Reading an acidic, greasy patch: a self-test on an antibody against glycine cleavage system H protein

The site poses two chemical problems at once. Acidic side chains crowd around it and call for positive partners, while between them lies a strip of oily residues that gains most from being covered and kept dry. A binder has to satisfy both without burying a charge that has no partner.

The target is glycine cleavage system H protein, which carries a lipoyl group between the enzymes that break down glycine. The binder is an antibody Fv, with a heavy chain (H:) and a light chain (L:). Residues without a prefix belong to the target, and numbering runs sequentially along each chain. The structures and the verdicts on binding are all computed predictions; none has been measured.

Target: MEKDLKFTTSHEWVRDNGDGTVTVGISDHAQGLLGDVVFVDLPEVDDEVTTGEGFSLVESVKAASDIYSPVTGVIVEINEELEDSPELVNEEPYESGWIARIKLSDSSELESLIPSDTYLESLDEE

Starting antibody: VH: QVQLVQSGAEVKKPGSSVKVSCKASGGTFSRDAISWVRQAPGQGLEWMGGILPFYGTANYAQKFQGRVTITADESTSTAYMELSSLRSEDTAVYYCARRLLSRSIASMDVWGKGTTVTVSS VL: QSVLTQPPSVSAAPGQKVTISCSGSSSISRFFRGSWYQQLPGTAPKLLIYDRNKRASGIPDRFSGSKSGTSATLGITGLQTGDEADYYCGTRDSSQQFSVVFGGGTKLTVL

Structure prediction before any mutation:
């Protein structure tokens, strides 16, 4: 897990790409709770999203979970590999298991996200 | 392509059970879900439950919880739906349908022709 | 449970256009990616539209789907007598894994 990743309380991770976009996925902790992922309901390019709004869904053999947007913006890219290989969410949650790229409307929202060290400490209390 | 072949019509008495089969022909279930949908005479479509045959995981609509059991046999590429404690309002056509998980949400792209179950005294 | 509402019937003459609406309750996902099914008398339903606006294989382009918020619309242009059928919308029910909720159905009569 990269040190510079930011997190939400609902276990989404955010990578700042440095070009006004971010990459979003679910954490290793989240994929472990879900079990084997069988389907990802990807958003569409050009969808508008708002912080805290459900924009995607992951279904596993034992659960389905909404994925909430960590930021406000517009979807500019989706991980189409997940249509045929949803298990990448389990196998490489921070790499090939990414879900979407979002062009930020308000870059200051990144400052409100949870730093990785703080996020990891919160998992010890669960 | 894959076709879903269902077992034949049945006439049942109230209080009994029925078990309907759904066999994949021209392929296998793969990782797709199989859903069971019923339709009473003159009524709309009603989702009863579904199964992921590859994983063995089944889920049921709340209305049928406790009365329906959905199973699959990978070796014969056949899914089964068993409905117990039959009542006259269970008279309906019962469809199996494939949900293609890799391509779509909640889309049932292949349907069986239906199995008519009549519950009468 | 989620509810999808459709008009019970619509009608139009051959060659005309109709639309059929499908409205979701607030419990339906804002990203309503529903499907549309045609059921000819005495037959199983057939998938027409999936993922809100994509046509299933073999479906002519006079069938179209669109969405606005939690509502979906099926459009049929160039109506033919063979289009007389029941039409159902369906979408995933986010409250249950692998589940589908269907609208009540719309009977299309071609006069």
């Amino acid at each position: 897990m990269e040190k510079d990743l930011k997190f939400t309380t609902s276990h989404e991770w955010v990578r700042d790409n440095g070009d006004g976009t971010v990459t979003v996925g679910i954490s290793d902790h989240a994929q472990g709770l879900l079990g084997d992922v069988v389907f990802v309901d990807l958003p569409e390019v050009d969808d508008e999203v708002t912080t805290g709004e459900g924009f995607s869904l992951v279904e596993s053999v034992k659960a389905a979970s909404d994925i909430y947007s960590p930021v406000t913006g517009v979807i500019v890219e989706i991980n189409e590999e997940l249509e045929d290989s949803p298990e990448l969410v389990n196998e490489e949650p921070y790499e090939s298991g990414w879900i979407a790229r979002i062009k930020l409307s308000d870059s200051s929202e990144l400052e409100s996200l949870i730093p990785s060290d703080t996020y990891l400490e919160s998992l010890d209390e669960e | 392509q894959v076709q879903l072949v269902q077992s034949g019509a049945e006439v049942k008495k109230p209080g009994s059970s029925v078990k309907v089969s759904c066999k994949a022909s021209g392929g296998t279930f793969s990782r797709d879900a199989i859903s069971w949908v019923r339709q009473a005479p003159g009524q709309g479509l009603e989702w009863m439950g579904g199964i992921l045959p590859f994983y063995g995981t089944a889920n049921y609509a709340q209305k049928f919880q406790g009365r329906v059991t959905i199973t699959a046999d990978e070796s014969t590429s056949t899914a089964y739906m068993e409905l117990s404690s039959l009542r006259s309002e269970d008279t309906a056509v019962y469809y199996c349908a494939r949900r293609l998980l890799s391509r779509s949400i909640a889309s049932m792209d292949v349907w069986g022709k239906g199995t008519t179950v009549t519950v009468s005294s | 449970q989620s509810v999808l509402t459709q008009p019970p019937s619509v009608s139009a003459a051959p060659g005309q256009k109709v639309t059929i609406s499908c409205s979701g309750s607030s419990s339906i996902s804002r990203f309503f990616r529903g499907s549309w099914y045609q059921q000819l008398p005495g037959t199983a339903p057939k998938l027409l539209i999936y993922d809100r606006n994509k046509r299933a294989s073999g479906i002519p382009d006079r069938f179209s789907g669109s969405k606005s918020g939690t509502s979906a619309t099926l459009g049929i242009t160039g109506l033919q007598t063979g289009d007389e059928a029941d039409y159902y919308c369906g979408t995933r029910d986010s409250s249950q894994q692998f589940s589908v909720v269907f609208g009540g159905g719309t009977k299309l009569t071609v006069l």

Each step mutates the baseline, meaning the best design so far. A mutation stays only if the baseline changes. Try to guess each outcome before reading the answer.

Step one is H:S104D. H:S104 sits in CDR-H3, where it only grazes the target's F39. What does a negative charge do here?

Prediction: the mutation is predicted to leave binding about the same, and the baseline stands. H:D104 still only grazes F39. Elsewhere, L:F31 loses its contact with G54, and L:D51 is no longer crowded against the like-charged E44. With so slight a contact, the new charge probably has little to act on.

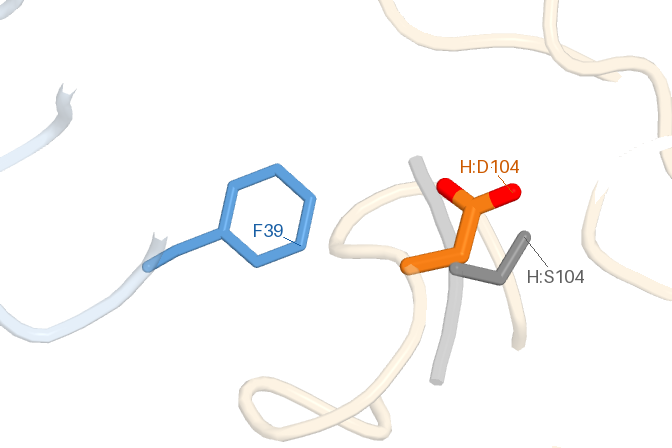
H:S104D in close-up, with the old side chain gray, the new one orange and the target's F39 blue. Each close-up shows one of several predicted models, with close polar atoms joined by dashes; only those that persist from model to model count as bonds in the text.

Next comes L:Q97Y, in CDR-L3. L:Q97 hydrogen-bonds to the backbone of S60 and rests against A63. Can a larger aromatic side chain take over?

Prediction: little change in binding is expected, so the baseline is kept. L:Y97 hydrogen-bonds to the backbone of V61 instead and touches K62 and A63. L:R30 gains a salt bridge with E53, while L:R33 loses one with D47 and now lies against D41. One plausible reading is that the gains and losses roughly cancel.

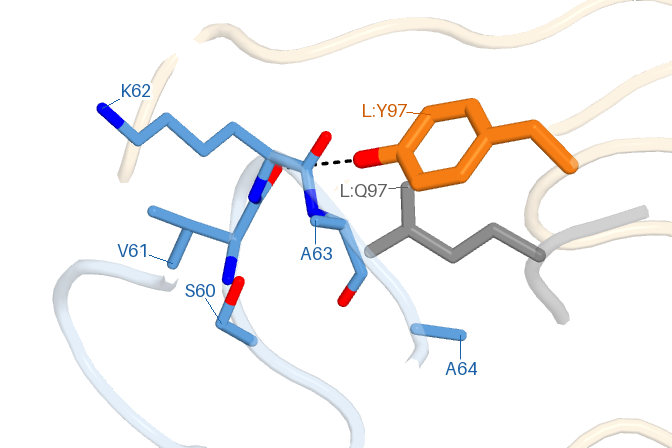
L:Q97Y in close-up, with the target's S60, V61, K62, A63 and A64.

Now three loops change together: H:Y55V + L:F31H + L:F98W. H:Y55, in CDR-H2, covers V38 and V61. L:F31, in CDR-L1, lies on G54 and F55, and L:F98, in CDR-L3, sits against E59. What happens when all three are replaced?

Prediction: the combination is predicted to impair binding, and none of it is kept. The model gives no reliable placement for the variant, so its new contacts can't be read. Smaller or more polar side chains at H:55 and L:31 may cover the oily surface less well, but nothing here separates the three mutations.

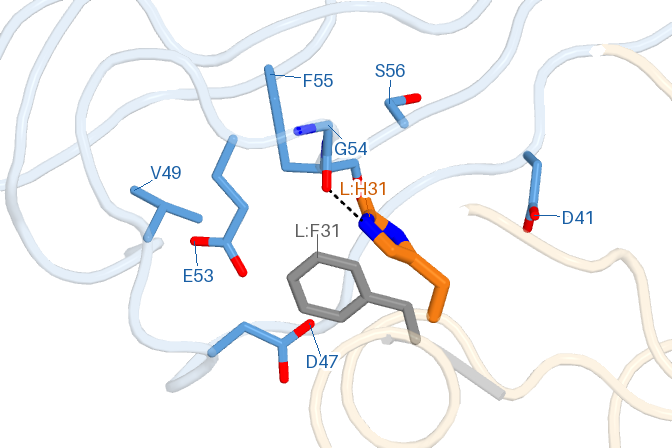
L:F31H in close-up, with the target's D41, D47, V49, E53, G54, F55 and S56.

The following step is H:R31Y + H:L52S + H:R99V. H:R31, in CDR-H1, has no lasting contact. H:L52, in CDR-H2, brushes V38, and H:R99, in CDR-H3, forms a salt bridge with E59. How much does the design depend on this trio?

Prediction: binding is predicted to be impaired, and the baseline is unchanged. The variant's pose is too uncertain to show new contacts. Valine can't pair with E59 as arginine does, which may contribute, though the blame can't be assigned within the group.

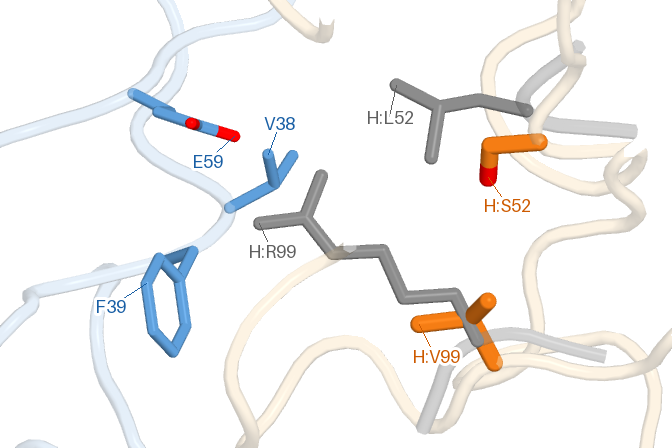
H:R99V and H:L52S in close-up, laid onto the earlier design's pose, with the target's V38, F39 and E59.

H:R99F tests one of those positions alone. The arginine's salt bridge with E59 is at stake. Is an aromatic ring an acceptable substitute?

Prediction: the swap is predicted to make no real difference, and the baseline remains. H:F99 has no lasting contact. L:R30 gains a salt bridge with E53 and L:Q97 reaches K62, while L:R33 loses its bridge with D47. The E59 salt bridge therefore seems dispensable in this background, perhaps because other charged contacts make up for it.

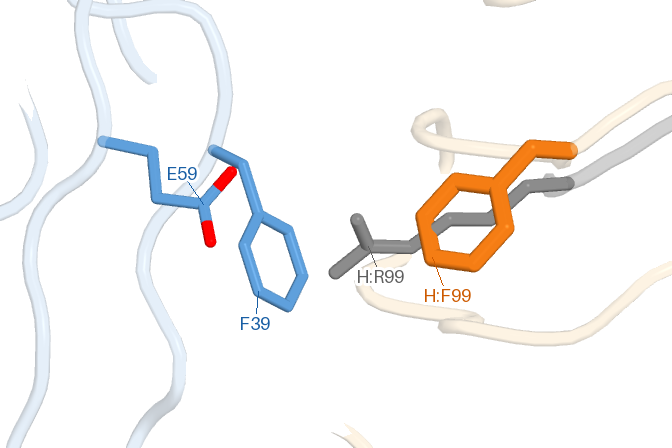
H:R99F in close-up, with the target's F39 and E59.

H:Y55L returns to CDR-H2, where the tyrosine covers V38 and V61. Leucine is also oily. Is that enough?

Prediction: H:Y55L alone is predicted to impair binding, so H:Y55 stays. No trustworthy pose shows where the leucine goes. The likely loss is the broad aromatic surface that tyrosine lays over the two valines.

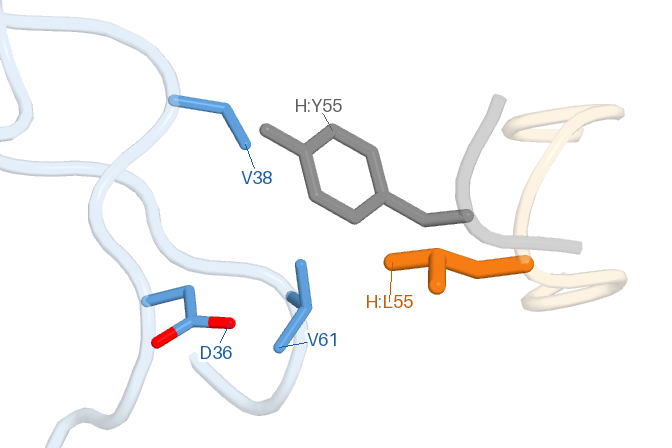
H:Y55L in close-up, with the target's D36, V38 and V61.

The same position changes again in H:Y55T + H:L101M + H:S102G. Besides the contacts of H:Y55 with V38 and V61, H:L101 lightly touches V38 and F39, and H:S102 grazes E83. Both of these are in CDR-H3. Does the group hold up?

Prediction: this set, too, is expected to weaken binding, and it is dropped. Its contacts can't be read with confidence. Small, polar threonine covers oily residues poorly, which fits the result of H:Y55L, but the two CDR-H3 mutations may also contribute.

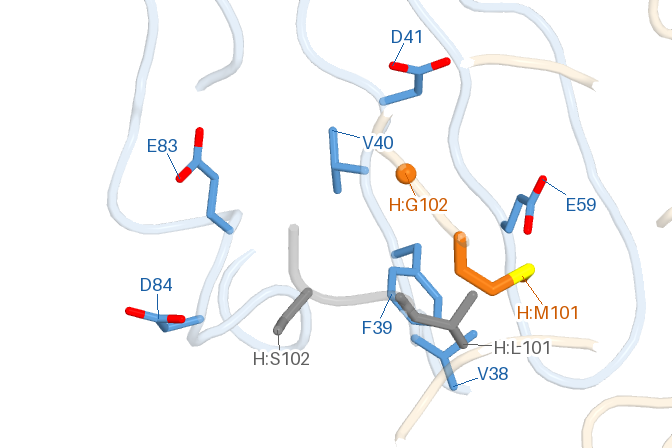
H:L101M and H:S102G in close-up, with the target's V38, F39, V40, D41, E59, E83 and D84.

Gentler swaps follow in H:R31K + H:Y55F + L:F31Y. H:R31 has no lasting contact, H:Y55 covers V38 and V61, and L:F31 lies on G54 and F55. Do substitutes that keep charge or aromaticity preserve binding?

Prediction: they are predicted to impair it, and the baseline stands. Without a dependable pose, the contacts don't explain why. Nor does the step show which of the three matters.

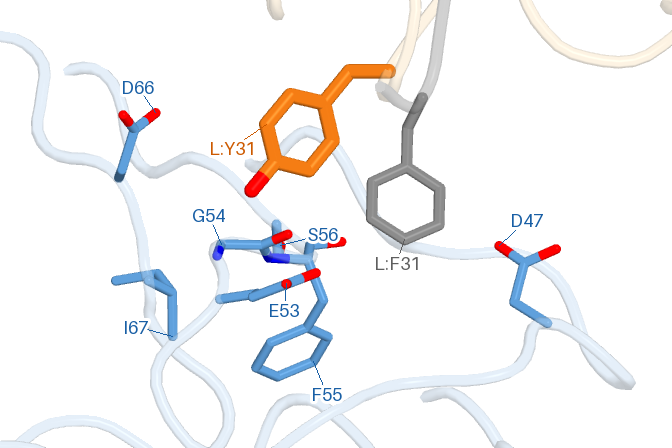
L:F31Y in close-up, with the target's D47, E53, G54, F55, S56, D66 and I67.

The next set is H:R103E + L:F31L + L:Q97P. H:R103, in CDR-H3, has no lasting contact. L:F31 rests on G54 and F55, and L:Q97 bonds to the backbone of S60 and touches A63. What does the combination do?

Prediction: together the mutations are predicted to improve binding, and all three enter the baseline. H:E103 grazes E83 and D84, an unpromising match of like charges. L:L31 covers G54, F55 and S56, while L:P97 keeps A63 but gives up the hydrogen bond. H:L52 now reaches V61, L:R30 bridges to E53 and L:R92 meets D41, though H:T57 loses its bond to the backbone of V61. Better oily and charged contacts may explain the gain, but no single mutation can claim it.

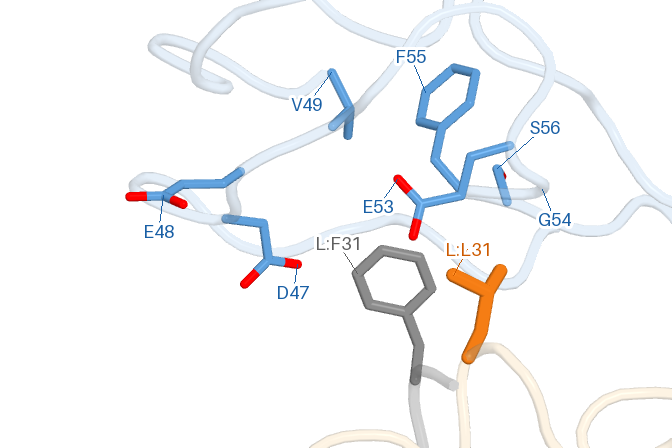
L:F31L in close-up, with the target's D47, E48, V49, E53, G54, F55 and S56.

From this new baseline comes L:S94N, in CDR-L3. L:S94 hydrogen-bonds to D66. Does a longer polar side chain do better?

Prediction: binding is predicted to stay about level, and serine is retained. L:N94 keeps the hydrogen bond to D66, while H:A106 loses its contact with F39. Preserving the polar interaction probably accounts for the similar result.

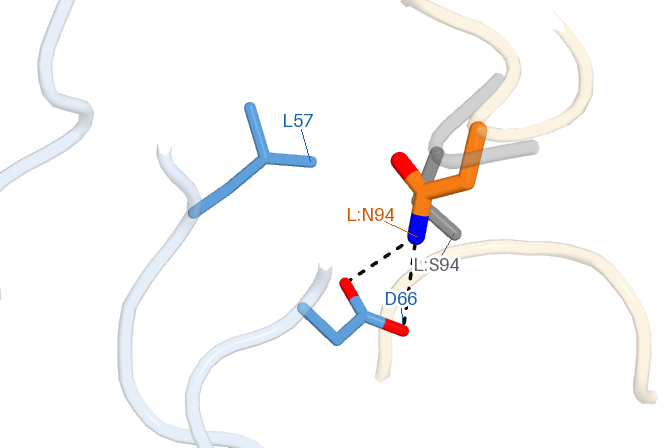
L:S94N in close-up, with the target's L57 and D66.

Three light-chain arginines go at once in L:R30G + L:R33S + L:R92Y. L:R30 pairs with E53. L:R33 pairs with D41 and E44 and bonds to the backbone of L42. L:R92 pairs with D41. How costly is it to lose so much positive charge?

Prediction: surprisingly, no clear change in binding is predicted, and the arginines stay in the baseline. L:G30 has no lasting contact, but L:S33 and L:Y92 both hydrogen-bond to D41, and L:Y92 also lies on L57. These polar contacts may partly replace the lost salt bridges.

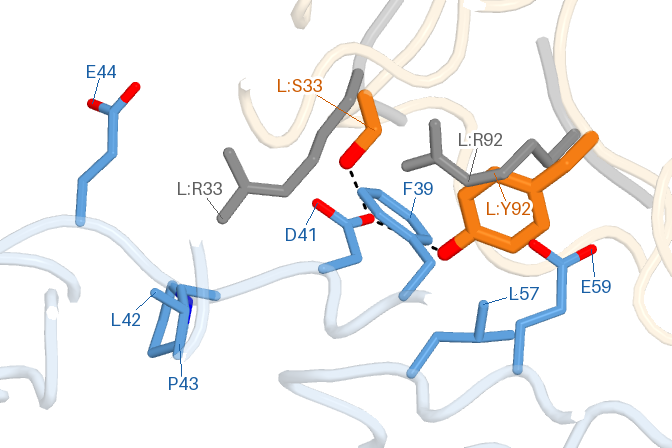
L:R92Y and L:R33S in close-up, with the target's F39, D41, L42, P43, E44, L57 and E59.

H:Y55P puts a compact, rigid residue where tyrosine covers V38 and V61. Can it hold the same surface?

Prediction: the mutation is predicted to impair binding, and tyrosine is kept. H:P55 still touches V61 but not V38. H:L52 also leaves V61, and H:A106 leaves F39. The likely reason is poorer cover over the oily strip.

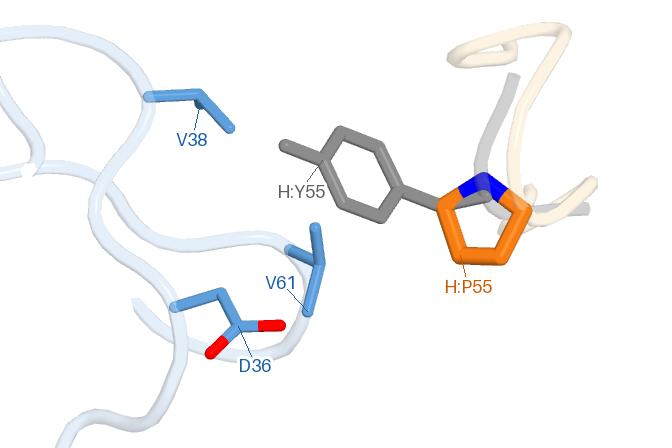
H:Y55P in close-up, with the target's D36, V38 and V61.

L:R30F, in CDR-L1, trades the salt bridge with E53 for an aromatic ring. Does the ring find a use?

Prediction: binding is expected to be about the same, so the baseline doesn't move. L:F30 makes no lasting contact, H:A106 loses F39, and L:R92 no longer lies against D41. The E53 salt bridge probably adds little here.

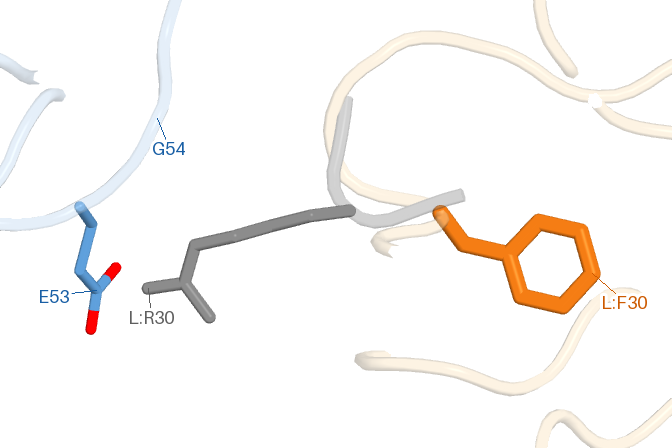
L:R30F in close-up, with the target's E53 and G54.

Another trio is H:Y55L + H:T57D + L:P97V. H:Y55 covers V38 and V61, H:T57 lightly touches V61, and L:P97 rests on A63. What follows from changing them together?

Prediction: the set is predicted to impair binding severely, and it is rejected. No dependable pose reveals the new contacts. H:Y55L is predicted to be harmful by itself. Adding a negative charge at H:57 near an acidic surface may make matters worse, though its share is unknown.

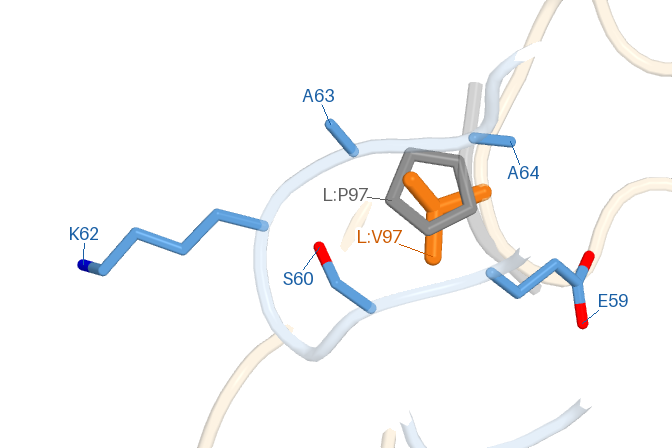
L:P97V in close-up, with the target's E59, S60, K62, A63 and A64.

H:S104R revisits the CDR-H3 position from step one. In the current baseline, H:S104 sits against E83. What does a long, positive side chain do there?

Prediction: this single mutation is predicted to improve binding greatly, and H:R104 joins the baseline. It still rests against E83. L:K54 gains a salt bridge with E44 and L:S94 reaches A64, while L:L31 loses S56. Attraction between arginine and the acidic E83 is a likely reason, although the model shows no formal salt bridge between them.

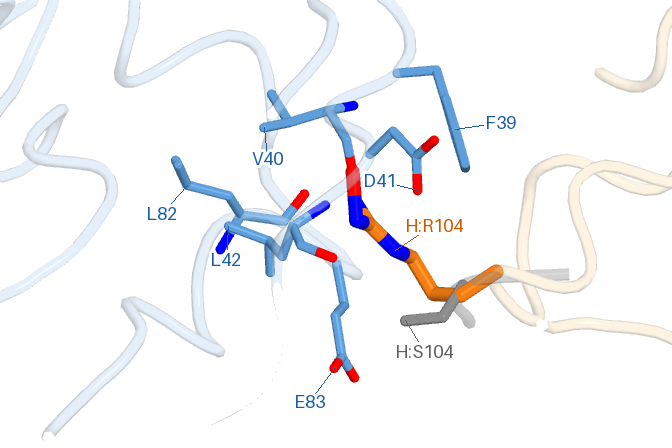
H:S104R in close-up, with the target's F39, V40, D41, L42, L82 and E83.

Next is H:S102R + L:L31F + L:R92Y. H:S102 grazes E83 and D84, L:L31 covers E53 and F55, and L:R92 pairs with D41 and touches L57. Does a second CDR-H3 arginine help in this company?

Prediction: the combination is predicted to impair binding, and the baseline holds. H:R102 hydrogen-bonds to the backbone of D84, and L:F31 touches D47, G54 and F55, but L:Y92 has no lasting contact. Losing the charge opposite D41 may contribute, yet the same L:R92Y mutation was tolerated within an earlier set, so the cause remains open.

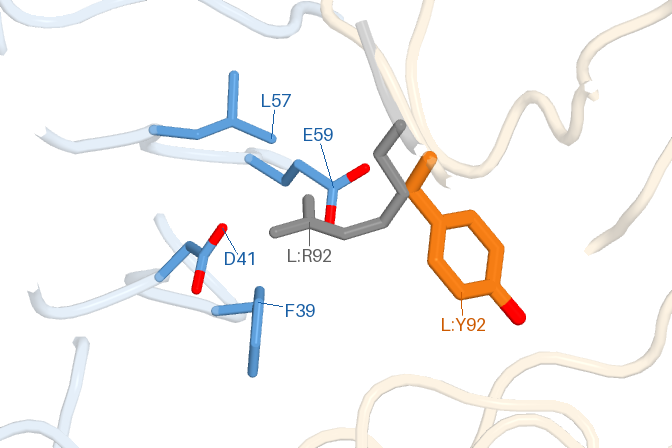
L:R92Y in close-up, with the target's F39, D41, L57 and E59.

The last step is H:R99M + L:R92I + L:S94K. H:R99 pairs with E59 and lies on F39. L:R92 pairs with D41 and touches L57. L:S94 bonds to D66 and rests on A64 and S65. Can one new positive charge offset the loss of two?

Prediction: binding is predicted to be much impaired, and the baseline survives. L:K94 does form a salt bridge with D66, but H:M99 has no lasting contact and L:I92 touches only F39. H:Y55 gains D36 and L:L31 gains S56, while L:R52 loses its bridge with D47. The net loss of charge pairing is a plausible cause, though the three mutations aren't separated.

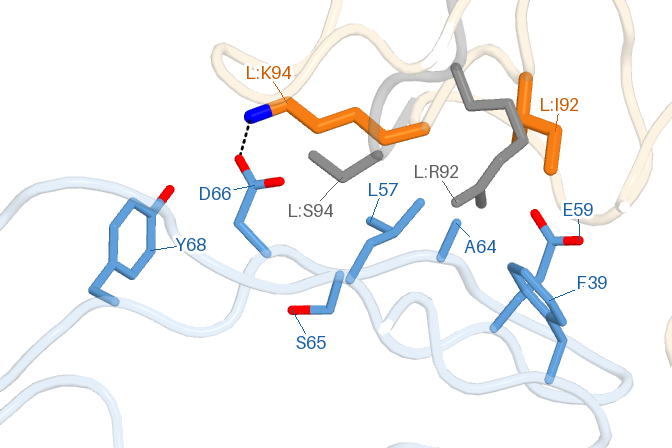
L:S94K and L:R92I in close-up, with the target's F39, L57, E59, A64, S65, D66 and Y68.

The best design overall carries H:R103E + H:S104R + L:F31L + L:Q97P. It is predicted to bind far better than the starting antibody, with moderate confidence in its modelled interface.

Final antibody: VH: QVQLVQSGAEVKKPGSSVKVSCKASGGTFSRDAISWVRQAPGQGLEWMGGILPFYGTANYAQKFQGRVTITADESTSTAYMELSSLRSEDTAVYYCARRLLSERIASMDVWGKGTTVTVSS VL: QSVLTQPPSVSAAPGQKVTISCSGSSSISRLFRGSWYQQLPGTAPKLLIYDRNKRASGIPDRFSGSKSGTSATLGITGLQTGDEADYYCGTRDSSQPFSVVFGGGTKLTVL

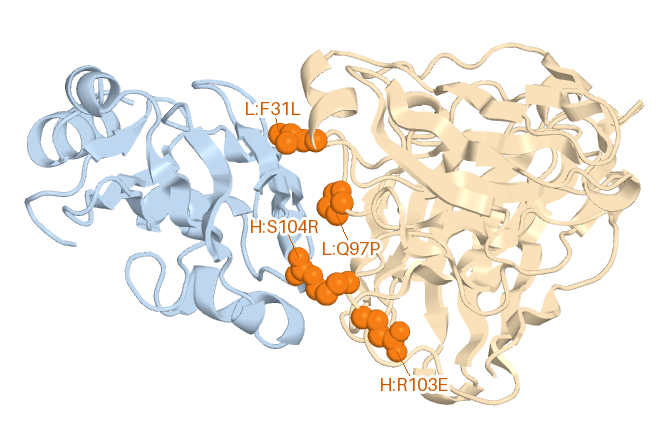
The whole final complex, with the target pale blue, the binder pale orange, and the side chains that differ from the start shown as orange spheres.

What, then, do the predictions favor against this target? First, keep tyrosine at H:55, over V38 and V61. Leucine and proline each impair predicted binding on their own, and every set that changes this position does too. Phenylalanine was tried only in company, so the value of the hydroxyl is unsettled.

Second, put a positive side chain at H:104, beside E83. Arginine there gives the clearest single gain, while aspartate, tried in the starting background, brings none.

Third, treat the other arginines as a network with some slack. H:R99 faces E59, L:R33 and L:R92 face D41, and L:R30 faces E53. Some losses are tolerated, including L:R30F and, in the starting background, H:R99F. Removing H:R99 and L:R92 together accompanies a severe predicted loss, but L:S94K changed in the same step.

Fourth, leucine at L:31, against F55, and proline at L:97, against A63, suit the best design, though their gain came jointly with H:R103E. At L:94, a small polar residue that bonds to D66 is enough.

Avoid shrinking or reshaping H:55, and be wary of stripping several positive charges at once or adding negative ones near the target's acids. H:E103 shows that this last caution isn't absolute. L:D51 still sits close to E44, a like-charge pairing that no step has tested.